Interviewer: What surface does the binder cover on this target, a response regulator transcription factor from Chloroflexota?

Designer: A patch of loops and neighbouring helices, with hydrophobic side chains bordered by charged ones. The structures and binding effects we discuss are plausible, but they are computed, not measured.

Interviewer: The target sequence is: MTKDKGQKIKILIADDHALFREGLRSLLEDQRDIEVVGEAEDGLQVERMAQTLQPDVILMDINMPVIDGVEATRAILRQNDSIGIVVLTMHRQDEYVFDALRAGARAYLLKDTRSRRLLEVIRAVSQGQSVIEPDMASRLLKEFRRLGQAEAKPQPAYQKLTEQERRILSYVAEGASNKEIAEAMSLAERTVKNYLTVIFQKLQVNNRTEAAIRAVKDGLVR

The starting binder, a nanobody numbered sequentially along its chain, is: QVQLVESGGGSVQAGGSLRLSCAASGSVFSIKAAGWYRQAPGKQRELVAAISDEGDTRYADFVKGRFTISRDNAKNTVYLQMNSLKPEDTAVYYCKANVTLRTPSGESELYWGQGTQVTVSS

Co-folded model of the target and the binder:
Amino acid sequence: MTKDKGQKIKILIADDHALFREGLRSLLEDQRDIEVVGEAEDGLQVERMAQTLQPDVILMDINMPVIDGVEATRAILRQNDSIGIVVLTMHRQDEYVFDALRAGARAYLLKDTRSRRLLEVIRAVSQGQSVIEPDMASRLLKEFRRLGQAEAKPQPAYQKLTEQERRILSYVAEGASNKEIAEAMSLAERTVKNYLTVIFQKLQVNNRTEAAIRAVKDGLVR
Amino acid sequence: QVQLVESGGGSVQAGGSLRLSCAASGSVFSIKAAGWYRQAPGKQRELVAAISDEGDTRYADFVKGRFTISRDNAKNTVYLQMNSLKPEDTAVYYCKANVTLRTPSGESELYWGQGTQVTVSS
Repeated sequence: MTKDKGQKIKILIADDHALFREGLRSLLEDQRDIEVVGEAEDGLQVERMAQTLQPDVILMDINMPVIDGVEATRAILRQNDSIGIVVLTMHRQDEYVFDALRAGARAYLLKDTRSRRLLEVIRAVSQGQSVIEPDMASRLLKEFRRLGQAEAKPQPAYQKLTEQERRILSYVAEGASNKEIAEAMSLAERTVKNYLTVIFQKLQVNNRTEAAIRAVKDGLVR
Repeated sequence: QVQLVESGGGSVQAGGSLRLSCAASGSVFSIKAAGWYRQAPGKQRELVAAISDEGDTRYADFVKGRFTISRDNAKNTVYLQMNSLKPEDTAVYYCKANVTLRTPSGESELYWGQGTQVTVSS
């Protein structure tokens, strides 16, 4: 994992449970490459703090008071689409998890996830990656295809992608992981990551979820 | 025993105004974040407006400047001023608030009001 000029990954924790936030803060502050820059107890606080603190990653509880994590995710990413949002949830099949990913969250984790897994996801997301479980990715793509077939609209974004980039985007729209794309196209995983960075820039999206949505909604892939 | 009590609903013609109030009663120290939600028949409950303990506000896109959320911390009350009302604003409006309790621990808990009907006729 590469650090940019010795800078730490700036984390904002958004959860209304004080004990859980304390545990997360303690875990994260033990890491030399991570800095907790703030803590929020509700969706409005996290929206304000995201604007003020400019974190690299937000650990976002779905079930926050008044404005929930889905609404906060949407609002934050409308203002600063470079922030990586990792959703934390008590339940794997929460319908709000699906909505948060649709709003642009780059990952979700159960709150009882092992510390090592949480740290791996934080680091991947800080580098612009999406970490979505295959079953959730498949569900997202099925929903997007159903909506895209009913509401497909022409968009010129396709004219900026190379043939190779379009092939990679097609796999992303189907929910393939970087490893799966690499295997399917006989590329190194690092090469796939580099292509995705360029694809995201060309499509003016910030994450795999947005890219998949753009591809399906705008008819960029079939 | 904390309760959120909404008032100010009722019937109004299109273009009219209503002011909703949500008062927190019981063992209340303060209201932290608060908001208004609405639910029309057969629809899902949706956010209308929210306000933080510091006074920052957020409005749903459909509000388009017609509604204003505000708070009076001395009265533990949150308001929704609704202007230029349209028939599609017809719904039950619910107050939702994160309330700090008058307890030694100073815990905060989330409450919903029972709702107040707003009906806008054309």

How do they meet?

Designer: The target's L44, P65, V66 and I67 form the hydrophobic part, and the binder's framework Y37 hydrogen-bonds to the V66 backbone. Around them, binder residues make salt bridges to the target: K32 to E41, D56 to R48, R58 to E47 and E71, and D61 to R78.

Interviewer: Take K to V at position 32 in CDR1, with D to S at position 53 in CDR2. K32 pairs with the target's E41, and D53 grazes its Q45. What are they likely to do to binding?

Designer: Likely diminish it. The mutant has no reliable predicted placement. Valine cannot make the salt bridge, a plausible cause, though this pair doesn't separate the two mutations.

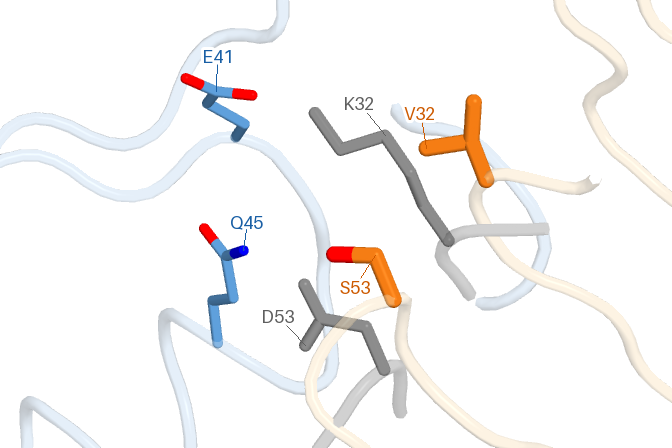
K to V at position 32 and D to S at position 53 near target E41 and Q45, with old side chains gray, new ones orange and target residues blue. Each close-up shows one of several predicted models, with close polar atoms joined by dashes; some don't hold up in repeat predictions, and the text doesn't count them.

Interviewer: What happens to binding when the binder carries only K to I at position 32, replacing that partner of E41?

Designer: Binding probably deteriorates, again with no convincing pose. Both hydrophobic replacements remove the positive charge, which suggests it matters beside this glutamate.

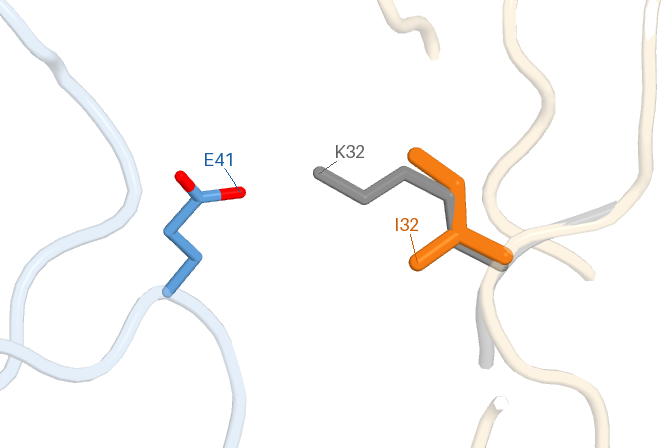
K to I at position 32, laid onto the earlier pose, with target E41.

Interviewer: In CDR2, I51 brushes the target's L44, while R58 lies against L44 and I67 and bridges to E47 and E71. What is the expected affinity change for I to P at position 51 with R to G at position 58?

Designer: A decrease, and the docking is uncertain. Glycine gives up all the arginine's side-chain contacts, and proline may distort the backbone. Either could be responsible.

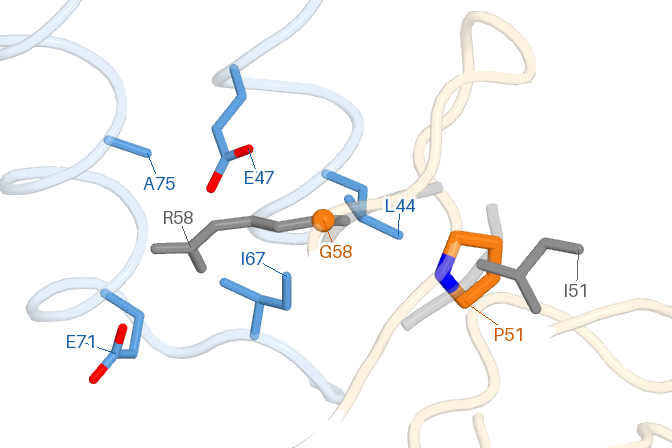
R to G at position 58 and I to P at position 51, laid onto the earlier pose, with target L44, E47, I67, E71 and A75.

Interviewer: S108 in CDR3 has no lasting contact with the target. What is S to K at position 108 likely to do to binding?

Designer: Likely enhance it, so this becomes the current lead. The lysine forms a salt bridge with the target's E41 and a hydrogen bond to its D16 backbone, while binder D53 gains a hydrogen bond to Q45. A long, positive side chain seems to reach an acidic area that serine cannot.

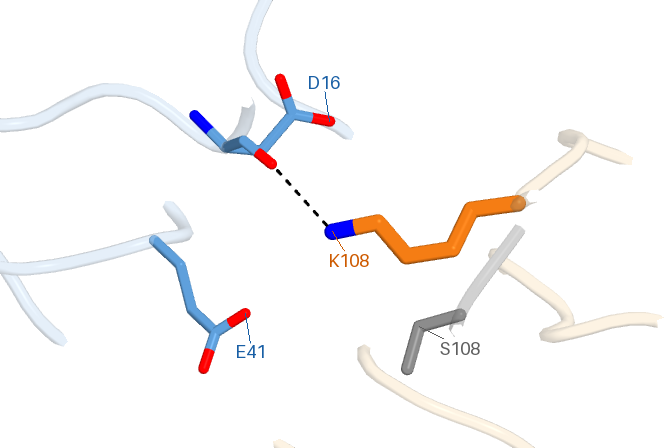
S to K at position 108, with target D16 and E41.

Interviewer: In the current lead, CDR3's L110 only skims the target's P65 and V66. What happens with L to E at position 110?

Designer: Binding probably weakens. The glutamate rests against P65 and hydrogen-bonds to the V66 backbone, and binder R58 gains contact with I67. But K32 loses its bridge to E41, and K108 its bond to D16. The added negative charge may disturb those lysines, costing more than it gains.

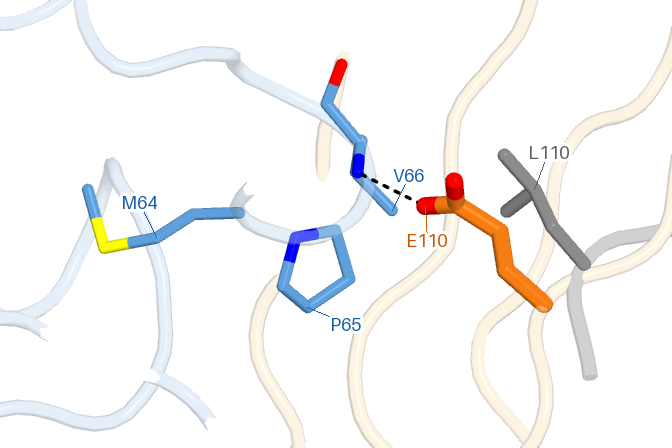
L to E at position 110, with target M64, P65 and V66.

Interviewer: What is the expected affinity change for G to V at position 35 with K to N at position 108? G35 in CDR1 just reaches the target's V66, and K108 engages D16 and E41.

Designer: A large decrease, with no dependable pose. Asparagine is shorter than lysine and neutral, and valine may crowd the space by V66. I can't divide the blame.

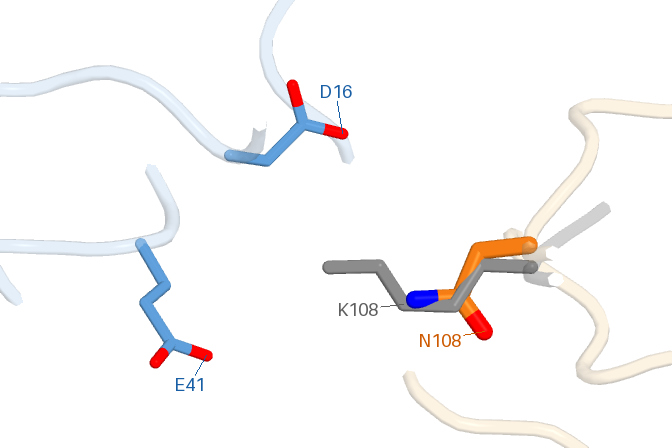
K to N at position 108, with target D16 and E41.

Interviewer: N98 in CDR3 sits against the target's P65. What is N to Q at position 98 likely to do to binding?

Designer: Likely reduce it. No clear placement emerges. Glutamine keeps the amide and adds one carbon, and the contacts don't explain why that hurts here.

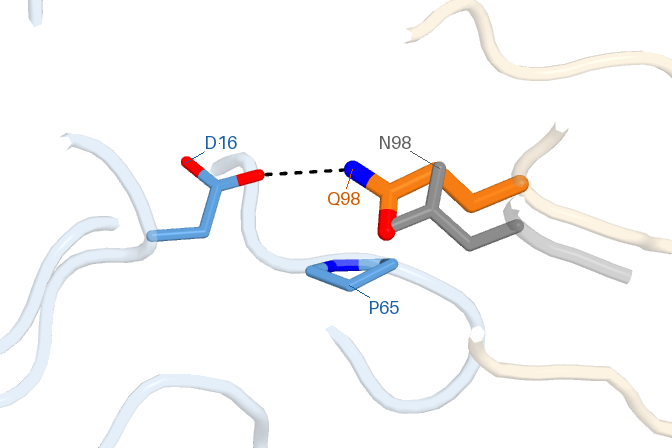
N to Q at position 98, with target D16 and P65.

Interviewer: What happens when the binder carries L to F at position 110, where leucine lightly touches P65 and V66?

Designer: Binding probably deteriorates sharply, and the pose is unresolved. The rigid ring may not fit. Neither a charged nor an aromatic replacement matches leucine, despite its light contact.

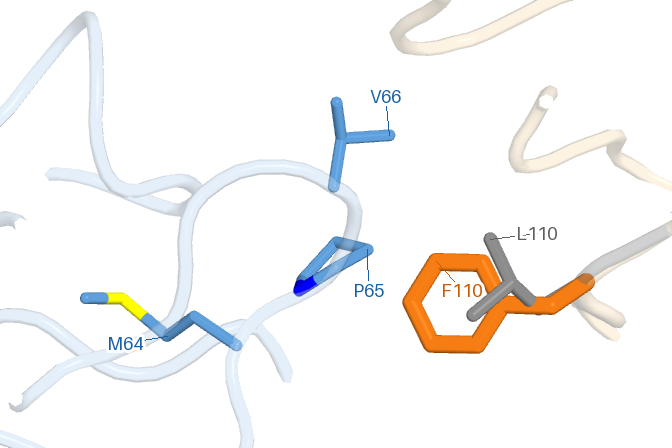
L to F at position 110, laid onto the earlier pose, with target M64, P65 and V66.

Interviewer: Consider S to N at position 52 in CDR2, together with N to Q at position 98. S52 lies against the target's L44, and N98 against P65. What is the expected affinity change?

Designer: A large increase, and both mutations enter the current lead. N52 hydrogen-bonds to the target's D42 and nestles against D42 and L44, while Q98 keeps the P65 contact. Binder R58 gains contact with I67, though A33 loses touch with D42 and D53 loses its bond to Q45. Since Q98 alone fares worse, the new amide at 52 is the likelier source. It isn't tried alone, however, so the two may cooperate.

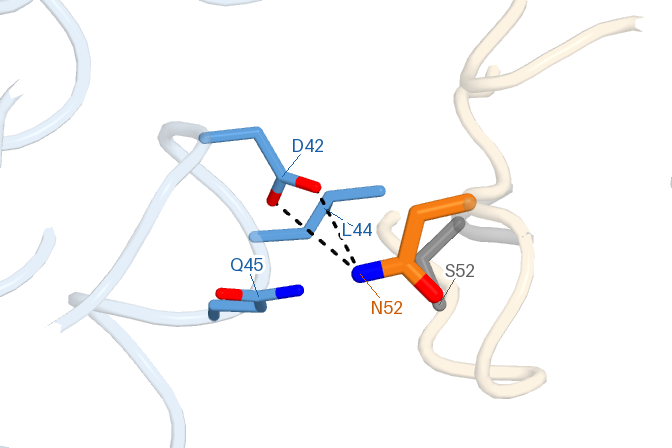
S to N at position 52, with the old binder laid onto the new pose, beside target D42, L44 and Q45.

Interviewer: A33 in CDR1 now makes only glancing contact with the target's V66. What is A to I at position 33 likely to do to binding?

Designer: Likely strengthen it, and the current lead takes it on. Isoleucine contacts D42, L44, P65 and V66, apparently filling a largely hydrophobic space that alanine leaves open. Binder D56 also settles against L44, while K96 eases away from V66.

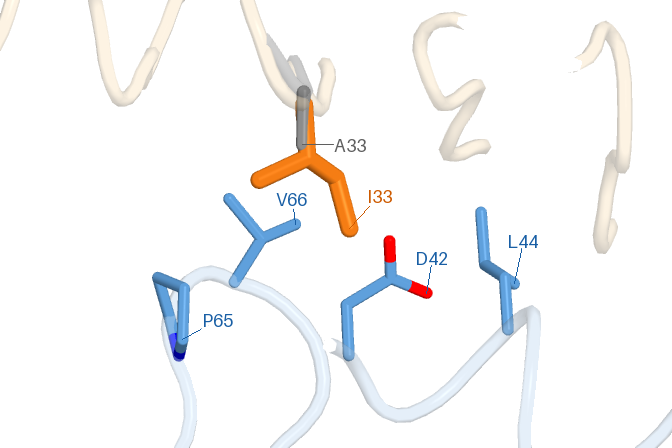
A to I at position 33, with the old binder laid onto the new pose, beside target D42, L44, P65 and V66.

Interviewer: That leaves K96 in CDR3 hardly touching V66. What happens with K to L at position 96?

Designer: Binding probably falls steeply. The binder adopts a different pose, with the leucine against the target's L19 and F20. Perhaps the exposed hydrophobic group favors another site, or the lysine supports the original arrangement.

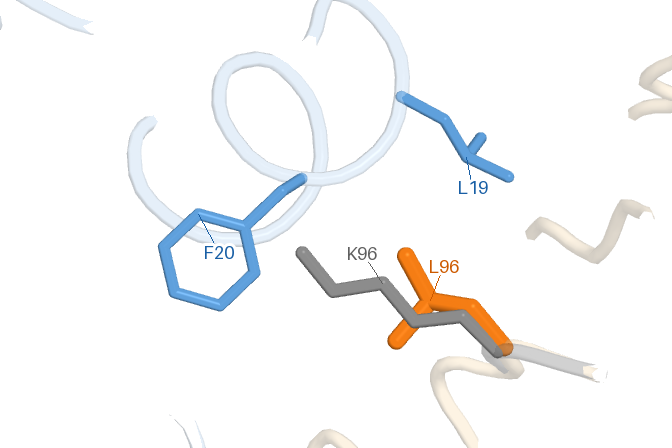
K to L at position 96, with the old binder laid onto the new pose, beside target L19 and F20.

Interviewer: S105 in CDR3 makes no persistent target contact. What is the expected affinity change for S to T at position 105?

Designer: None to speak of, so the current lead stands. Threonine doesn't engage the target either, and its extra methyl presumably has nothing to meet.

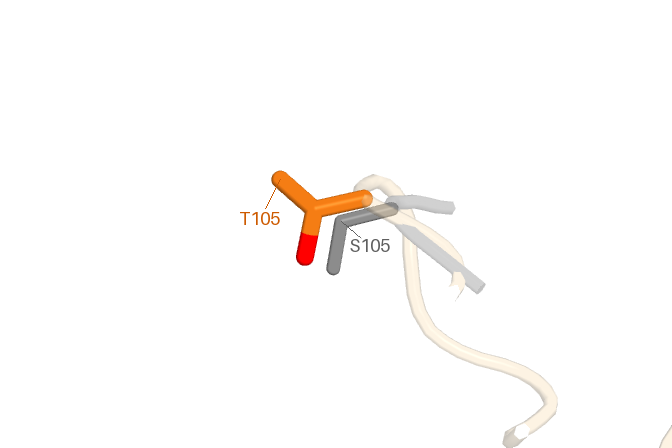
S to T at position 105, with no target residue close enough to draw.

Interviewer: What is I to M at position 51 likely to do to binding, given isoleucine's faint contact with the target's L44?

Designer: Likely nothing, and isoleucine stays. Methionine touches L44 just as faintly, so the swap seems to leave the interface much as it is.

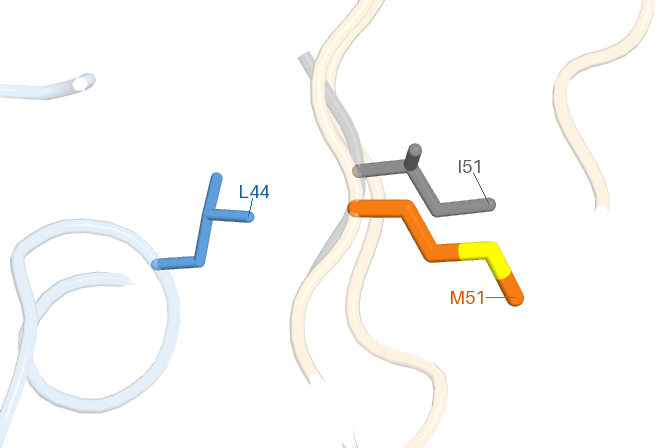
I to M at position 51, with target L44.

Interviewer: N52 hydrogen-bonds to the target's D42 and touches L44. What happens with N to I at position 52?

Designer: Binding probably deteriorates greatly, with no trustworthy pose. Isoleucine is similar in size but branched, and cannot donate a side-chain hydrogen bond. That supports a need for a polar partner beside D42.

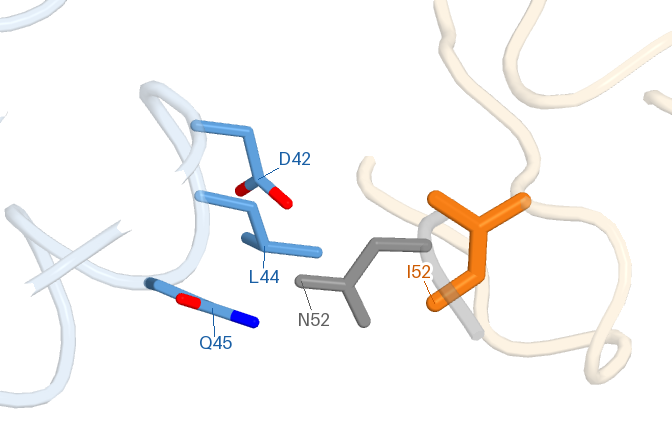
N to I at position 52, with target D42, L44 and Q45.

Interviewer: Which design comes out best overall?

Designer: The one carrying I33, N52, Q98 and K108. It is predicted to bind far better than the start, with a confidently modelled interface. Its sequence is: QVQLVESGGGSVQAGGSLRLSCAASGSVFSIKIAGWYRQAPGKQRELVAAINDEGDTRYADFVKGRFTISRDNAKNTVYLQMNSLKPEDTAVYYCKAQVTLRTPSGEKELYWGQGTQVTVSS

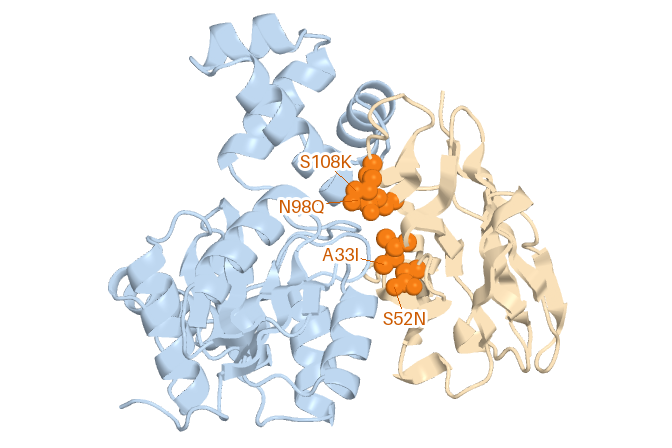
The whole final complex, target pale blue and binder pale orange, with side chains that differ from the start as orange spheres.

Interviewer: So what does this target want from a binder?

Designer: The predictions favor a branched hydrophobic side chain at binder position 33, against the target's L44, P65 and V66, and a hydrogen-bonding amide at 52 for D42. Q98 covers P65, but is favored only alongside N52. They also favor lysines at 32, for E41, and at 108, which in the final model keeps its D16 backbone bond but not its salt bridge.

The modelled interface further rests on binder Y37 bonding to the V66 backbone, A50 against I67, R58 pairing with E47 and E71, and E54 and D56 pairing with R48. Binder D53 sits near the like-charged D42, a possible weak spot.

The predictions argue against hydrophobic replacements at 32, 52 and 96, and against glutamate or phenylalanine at 110. Conservative swaps at 51 and 105 appear to change little.